The starting design was a nanobody directed at a bacterial DUF3601 domain-containing protein.

Target: MSRFEVGKCYRVKKSFTALRDKFETGELLTYKESAYSRYDGITGHIFRDETPSTRVWDIYDGDTPDFGDLFEEVR

Starting nanobody: DVQLVESGGGVVQPGGSLRLSCVASGYTSGIVGMGWYRQAPGKEREKVAHILSRRPPEYADSAKGRFTISRDESKNTVYLQMNSLRPEDTAAYYCRAFDILVFEDYWGQGTLVTVSS

The two are predicted to dock like this:
């Protein structure tokens, strides 16, 4: 189950680099969907940024990132 | 769409070497990983080696010490150097590319490797 809600906007709380995409503090992202790759053991949380381009936050099986450390909801 | 073209398969004697190549073309901006899988008759397709951007290569136990994967990201190309080949390495070898923007896998048509006297 995704921790994010479709269509909601989130702000990046601290900079980090994912497999392809870089996320910088303060950036605004709209959540679109999550997906899974069984061949790589990767869950992707898929967002649209303000340009608008697709950004993917990838998480490997077994990793337990703290979502609240990286993102906050924007009301 | 992404298209994958493999080359380098063939027939070699035990102890021989082959180098496989795979070139990705088309809409490749989301490709973050490429690798090699193989399927022998009557068996399921299995990972041989793969490499993700900015991460060390991963190998199946059967490939460690004998096979080396490398990737040229600027050319969207992955290679598999296969040394000390054994009859049990006989299989169709398939290139895989993973596109993280759409979470899709792309597969080549395969290249046949036969290791026999």
């Amino acid at each position: 189950m995704s921790r994010f809600e479709v269509g909601k906007c989130y702000r990046v709380k601290k900079s980090f680099t994912a497999l392809r995409d870089k996320f910088e503090t303060g950036e605004l992202l709209t959540y679109k969907e999550s997906a899974y790759s069984r061949y790589d053991g990767i869950t992707g949380h898929i967002f649209r940024d303000e340009t608008p381009s697709t950004r993917v936050w990838d998480i490997y099986d077994g990793d337990t990132p703290d979502f609240g450390d990286l993102f906050e909801e924007v009301r | 769409d992404v298209q994958l073209v493999e080359s380098g398969g063939g027939v070699v004697q035990p102890g021989g070497s082959l180098r496989l190549s795979c070139v990705a073309s088309g809409y490749t901006s989301g490709i973050v990983g490429m690798g090699w899988y193989r399927q022998a008759p009557g068996k399921e397709r299995e990972k041989v080696a793969h490499i993700l951007s900015r991460r060390p290569p991963e190998y199946a136990d059967s490939a460690k010490g004998r096979f080396t994967i490398s990737r040229d990201e600027s050319k969207n190309t992955v290679y598999l150097q296969m040394n000390s080949l054994r009859p049990e390495d006989t299989a169709a070898y398939y290139c895989r590319a993973f596109d993280i923007l759409v979470f899709e896998d792309y597969w080549g048509q395969g290249t046949l490797v036969t290791v026999s006297s």

The structures and outcomes described here are in silico predictions, not measurements. Residues are numbered sequentially along each chain, not by an antibody scheme.

CDR3 laid Phe103 on the target's strands, against Ala35 to Ser37 and Ile42 to Gly44. The binder's Val32, Ile100 and Leu101 gathered around target Arg20, while its Leu52 and Arg55 met target Tyr60. Binder Tyr37, Arg96, Asp105 and Trp107 surrounded target Tyr39, with Arg96 also forming a salt bridge to the neighbouring Asp40.

The first mutant, Leu101→Asp/Asp105→Ser, was predicted to be neutral. In CDR3, Asp101 traded packing on target Arg20 and Thr54 for a salt bridge to Arg20, and Ser105 removed a like charge near target Asp40 but only grazed Tyr39. Better electrostatics may have been offset by lost packing. The starting design was kept.

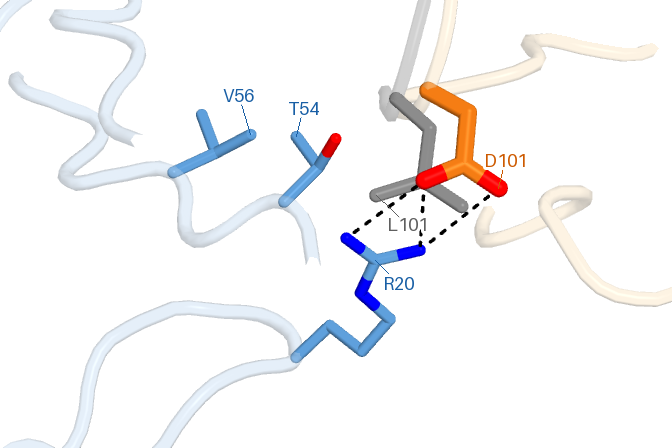
Leu101→Asp beside target Arg20, Thr54 and Val56, with the old side chain gray, the new one orange and target residues blue. Here and below, any dashes link polar atoms that lie close in one sampled model; a bond that most other predictions lack is treated as absent in the text.

Ser29→Phe/Ser53→Glu/Arg54→Gly/Ile100→Val ranked higher and became the best design so far. Phe29 in CDR1 kept the backbone hydrogen bond to target Arg20 and added packing, while Glu53 in CDR2 gained a salt bridge to Arg20 and a backbone hydrogen bond to target Tyr60. Gly54 gave up hydrogen bonds to the target's Ala18 and Leu19 backbone, and the smaller Val100 held Arg20 and Asp58 but released Leu19 and Val56. Enclosing the arginine more fully, including a new backbone bond from binder Ile31, probably outweighed these losses.

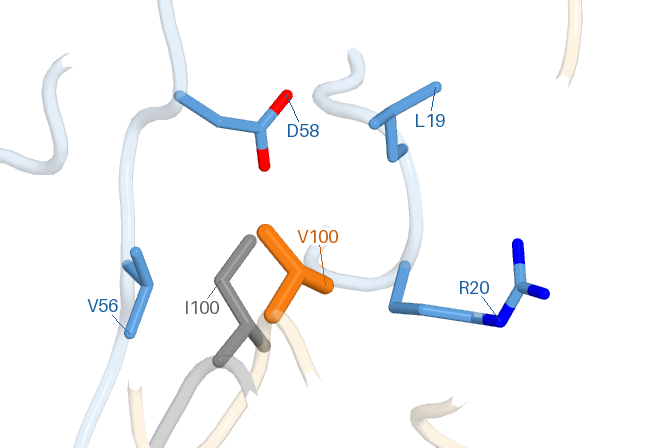
Ile100→Val with target Leu19, Arg20, Val56 and Asp58.

His50→Lys/Leu101→Tyr ranked far lower. Lys50 in CDR2 replaced a hydrogen bond to target Asp40 with a salt bridge and bonded to the Tyr39 backbone, and Tyr101 reached beyond target Arg20 to Asp21. Binder Leu52 and Phe98 lost some packing, but the contacts do not readily explain so large a fall.

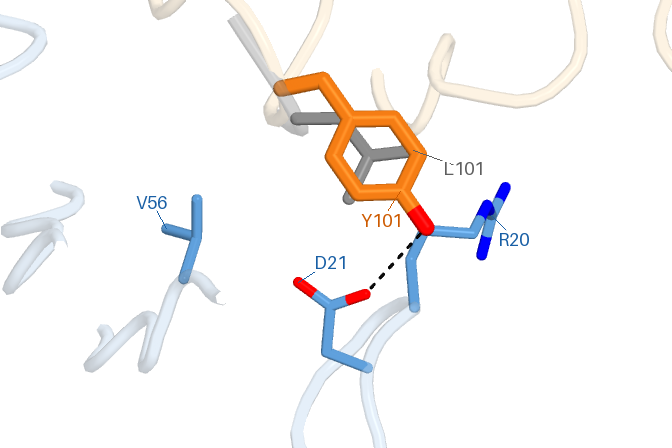
Leu101→Tyr with target Arg20, Asp21 and Val56.

Arg96→Leu/Leu101→Ile/Phe103→Trp, all in CDR3, was predicted to be strongly deleterious. Leu96 still touched target Tyr39 but could not pair with Asp40, and Ile101 stayed on target Arg20. The bulkier Trp103 covered the same strand patch except for Ser37. The lost salt bridge or a poorer ring fit could be responsible.

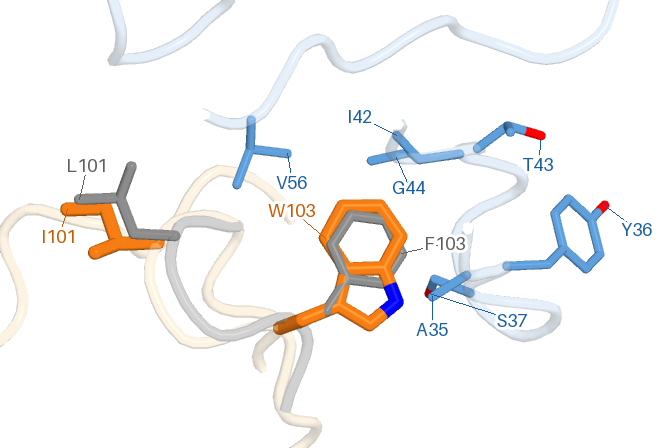
Phe103→Trp and Leu101→Ile, with target Ala35 to Ser37, Ile42 to Gly44 and Val56.

Ile31→Tyr/Val32→Phe/Phe103→Leu ranked much lower, and the binder could not be placed reliably. Rings in CDR1 may have crowded target Leu19 and Arg20, where Val32 had fitted, while leucine offered less surface to the strands than Phe103.

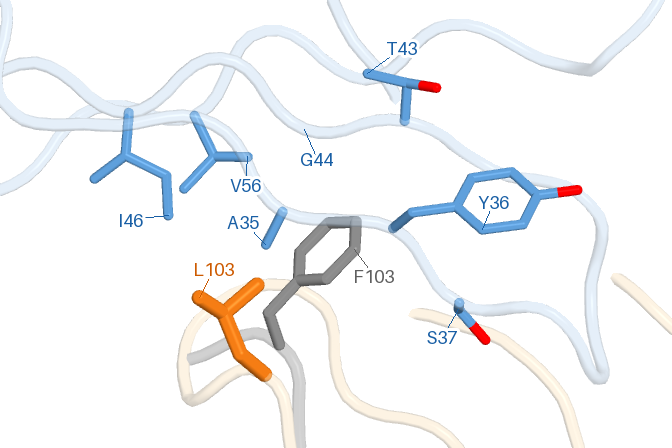
Phe103→Leu laid onto the earlier design's pose, near target Ala35, Tyr36, Gly44 and Val56.

For Leu52→Arg/Glu53→Ser/Val102→Thr, the predicted effect was strongly deleterious. Arg52 kept target Tyr60 and bonded to the Asp40 backbone, but no longer packed on Ile42. Ser53 reduced the salt bridge with target Arg20 to a hydrogen bond, and position 102 made no lasting contact either way. CDR2 had plausibly lost both a hydrophobic anchor and its charge partner.

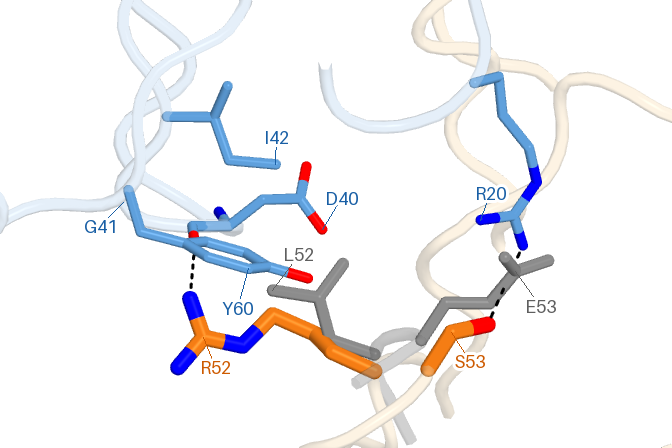
Leu52→Arg and Glu53→Ser with target Arg20, Asp40, Ile42 and Tyr60.

Phe29→Ser/Leu52→Ile/Glu53→Ser/Val100→Ile ranked far lower. Ile100 regained target Leu19 and Val56, but Ser29 and Ser53 gave up their hold on target Arg20, and the branched Ile52 shifted from target Ile42 and Tyr60 toward Leu19. The recovered packing apparently could not compensate.

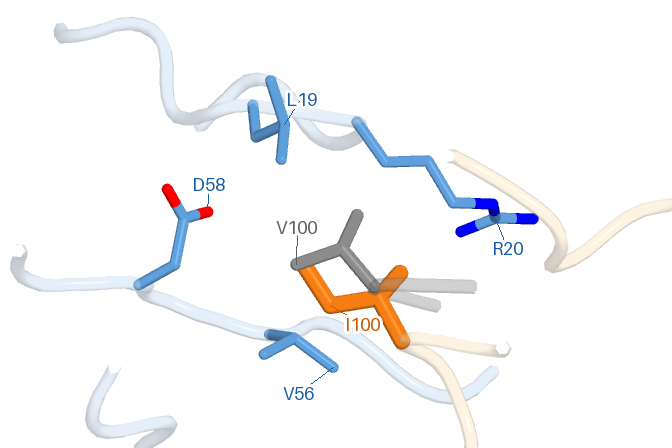
Val100→Ile with target Leu19, Arg20, Val56 and Asp58.

Phe29→His/Val32→Tyr also ranked far lower, with no dependable binding mode. Both CDR1 residues had packed on target Arg20. Histidine is more polar than phenylalanine, and tyrosine may be too large for the valine's place against target Leu19.

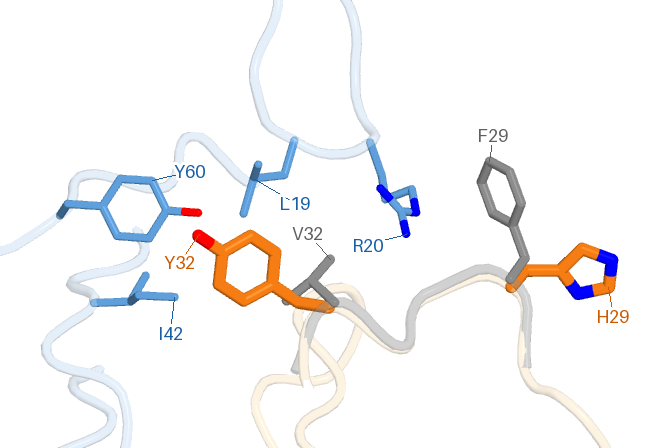
Val32→Tyr and Phe29→His laid onto the earlier design's pose, near target Leu19, Arg20 and Tyr60.

Leu52→Ser/Val100→Arg/Leu101→Glu was predicted to be highly deleterious, leaving the pose uncertain. It made hydrophobic contact residues polar or charged, and Arg100 would have put a positive charge where valine had touched target Arg20.

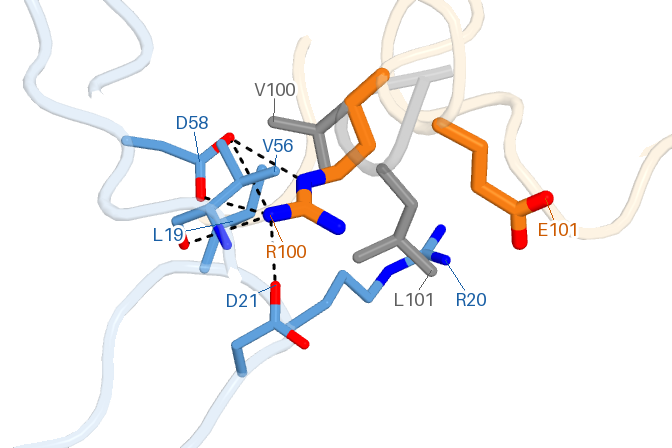
Val100→Arg and Leu101→Glu with target Leu19, Arg20, Asp21, Val56 and Asp58.

Val32→Trp/Glu53→Val/Phe103→Leu ranked much lower and yielded no trustworthy complex. It added bulk beside target Leu19, removed the acid paired with target Arg20 and took the ring off the strands, any of which could have mattered.

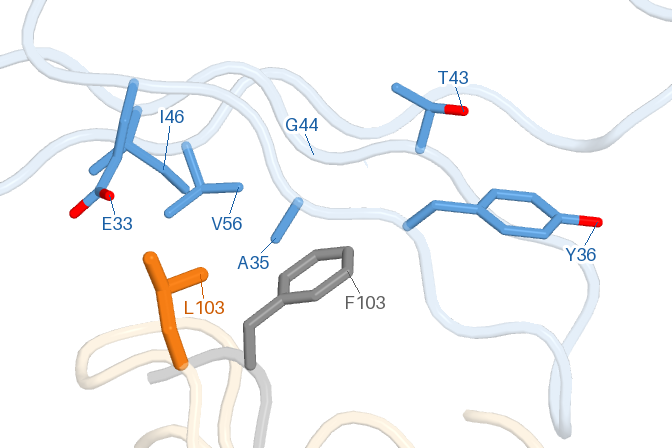
Phe103→Leu with target Ala35, Tyr36, Thr43, Gly44 and Val56.

Phe29→Tyr/Arg96→Ile/Val100→Thr/Asp105→Val was predicted to be strongly deleterious, again without a settled pose. Tyr29 and Thr100 introduced hydroxyls at positions that had packed on target Arg20. Val105 removed a like charge near target Asp40, but Ile96 could offer that aspartate no polar partner.

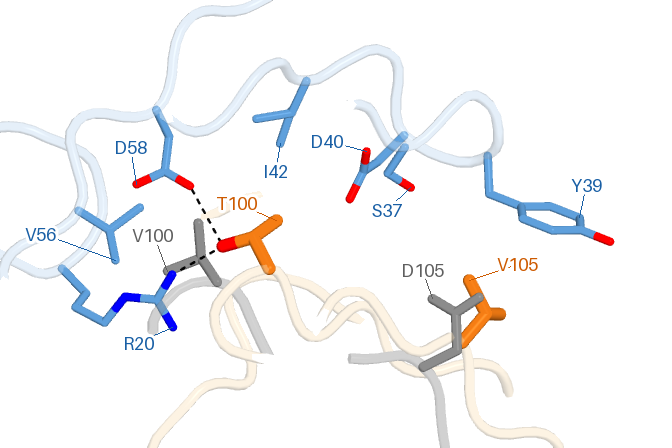
Val100→Thr and Asp105→Val with target Arg20, Tyr39, Asp40 and Asp58.

With Leu52→Trp/Phe98→His/Leu101→Phe, the design ranked far lower and its placement was unreliable. Large rings replaced the leucines lying on target Ile42, Tyr60 and Arg20, perhaps overfilling those sites. Histidine also made the CDR3 contact with target Ser37 and Asp40 more polar.

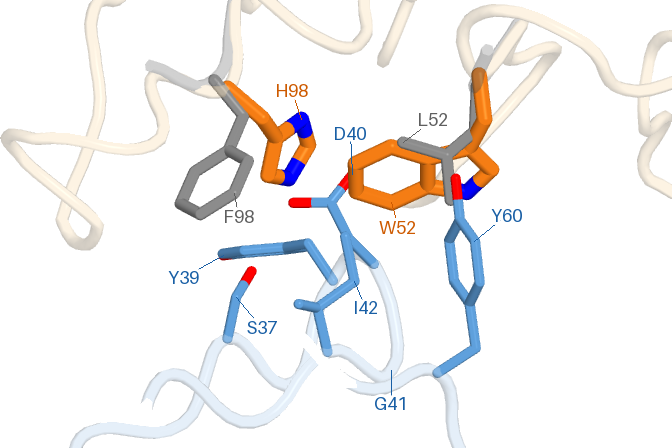
Leu52→Trp and Phe98→His laid onto the earlier design's pose, near target Ser37, Asp40, Ile42 and Tyr60.

Ile31→Gln/Leu52→Tyr ranked far lower too, with no credible docking. Ile31 had bonded to target Arg20 through its backbone, so its side chain may serve to shape CDR1. Tyrosine may have fitted poorly between target Ile42 and Tyr60.

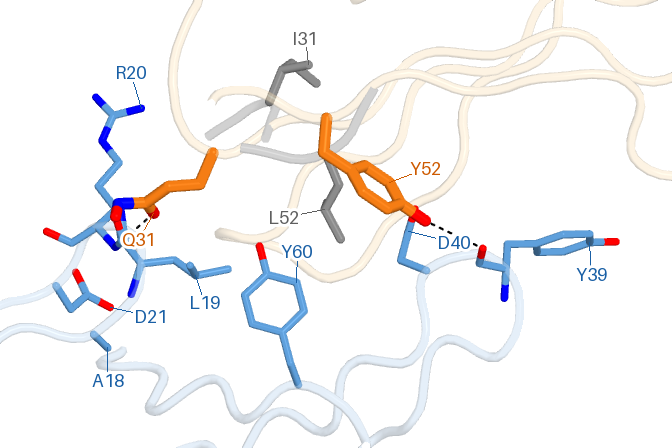
Leu52→Tyr and Ile31→Gln with target Leu19, Arg20, Asp40 and Tyr60.

Leu52→Asp/Phe98→Ile was predicted to be severely deleterious, and the orientation was left unresolved. Asp52 would have set an acid close to target Asp40, in a spot where leucine had packed, while Ile98 removed the ring resting on target Ser37 and Asp40.

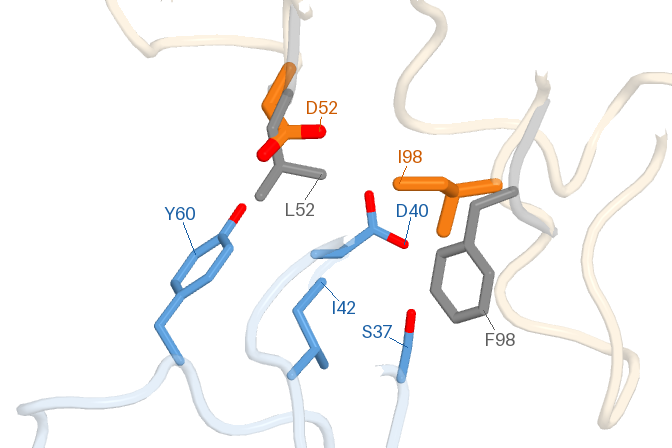
Leu52→Asp and Phe98→Ile laid onto the earlier design's pose, near target Ser37, Asp40, Ile42 and Tyr60.

Gly33→Ala/Glu104→Gln ranked higher and was carried forward as the best design so far. Ala33 in CDR1 only brushed target Asp40, and position 104 in CDR3 had no persistent contact before or after, so contacts do not explain the gain. Alanine may stiffen the backbone, and losing a negative charge may suit this aspartate-rich site.

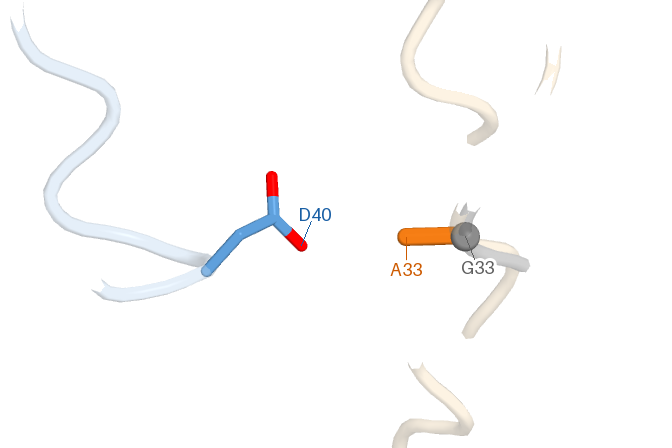
Gly33→Ala beside target Asp40.

Ala33→Gly/Leu52→Gly/Glu53→Ser/Gln104→Glu ranked far lower. Besides undoing the previous pair of mutations, it removed Leu52's packing on target Ile42 and Tyr60. Ser53 kept the backbone bond to Tyr60 but lost the salt bridge to target Arg20, so a weakened CDR2 probably contributed.

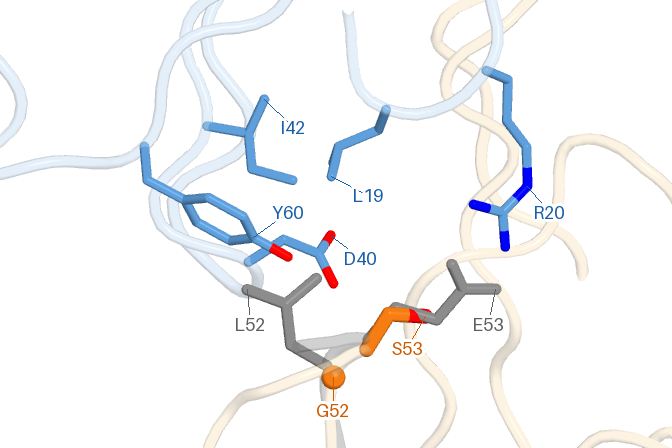
Glu53→Ser and Leu52→Gly with target Arg20, Asp40, Ile42 and Tyr60.

Pro57→Ile/Arg96→Tyr/Asp105→Thr was predicted to be beneficial and became the best design so far. Tyr96 gave up the arginine's salt bridge to target Asp40 and its hydrogen bond to Ser37, but packed on both Tyr39 and Asp40 and hydrogen-bonded to the latter. Unlike leucine or isoleucine, tyrosine can supply packing and a polar partner together. Thr105 shed a negative charge while touching the target only lightly, and position 57 in CDR2 stayed out of contact. The credit cannot be divided among them.

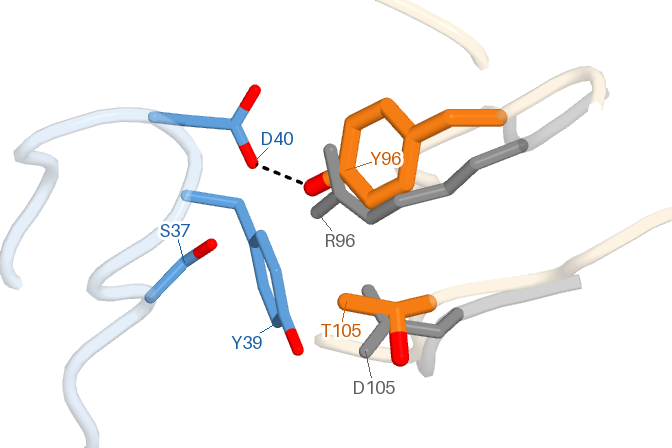
Arg96→Tyr and Asp105→Thr with target Ser37, Tyr39 and Asp40.

Ile31→Trp/His50→Trp ranked much lower. Trp31 preserved the backbone bond to target Arg20, and Trp50 contacted target Asp40 as histidine had. However, binder Tyr96 lost its packing on target Tyr39 and Asp40, and Leu52 came off target Ile42, suggesting that the added bulk displaced its neighbours.

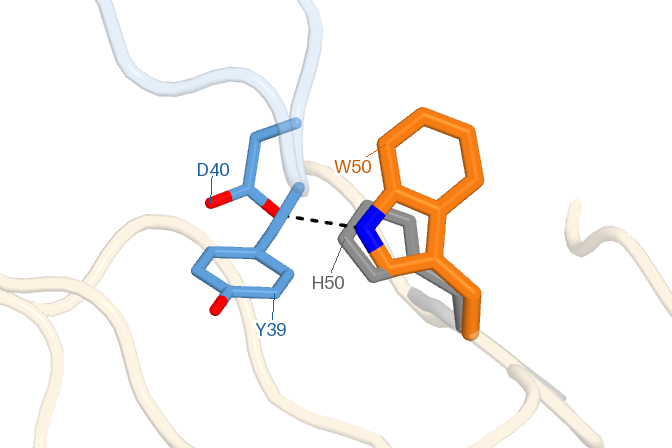
His50→Trp with target Tyr39 and Asp40.

The best design overall was the one produced by Pro57→Ile/Arg96→Tyr/Asp105→Thr. It ranked far higher than the start and had a confidently predicted interface. It also carried Ser29→Phe/Ser53→Glu/Arg54→Gly/Ile100→Val and Gly33→Ala/Glu104→Gln.

Final nanobody: DVQLVESGGGVVQPGGSLRLSCVASGYTFGIVAMGWYRQAPGKEREKVAHILEGRPIEYADSAKGRFTISRDESKNTVYLQMNSLRPEDTAAYYCYAFDVLVFQTYWGQGTLVTVSS

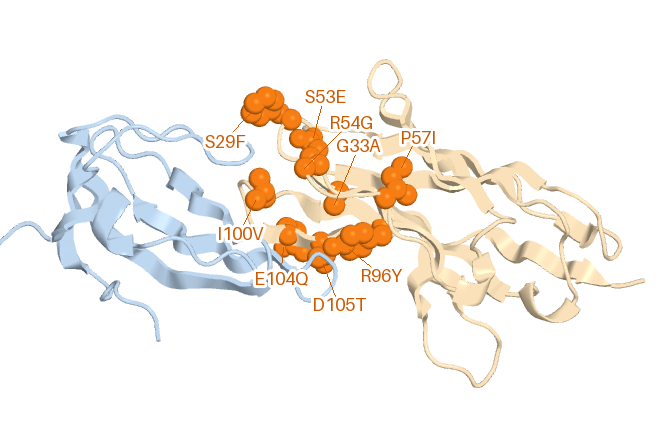
The whole final complex, with the target pale blue, the binder pale orange and side chains that differ from the start as orange spheres.

Because every mutant combined several mutations, the preferences at single positions are inferences. The predictions favor enclosing target Arg20 with hydrophobic binder side chains (Phe29, Val32, Val100 and Leu101), a backbone bond from Ile31 and an acid at position 53. They favor phenylalanine at binder position 103 on the strands, and leucine at 52 against target Ile42 and Tyr60. Around target Tyr39 and Asp40, they favor the binder's aromatic residues Tyr37, Phe98 and Trp107, with His50 and Tyr96 as hydrogen-bond partners for the aspartate, and possibly neutral residues at 104 and 105. They argue against large rings at binder positions 31, 32 and 50, replacing Leu52 or Phe103, removing the acid at 53, and a purely aliphatic side chain at 96.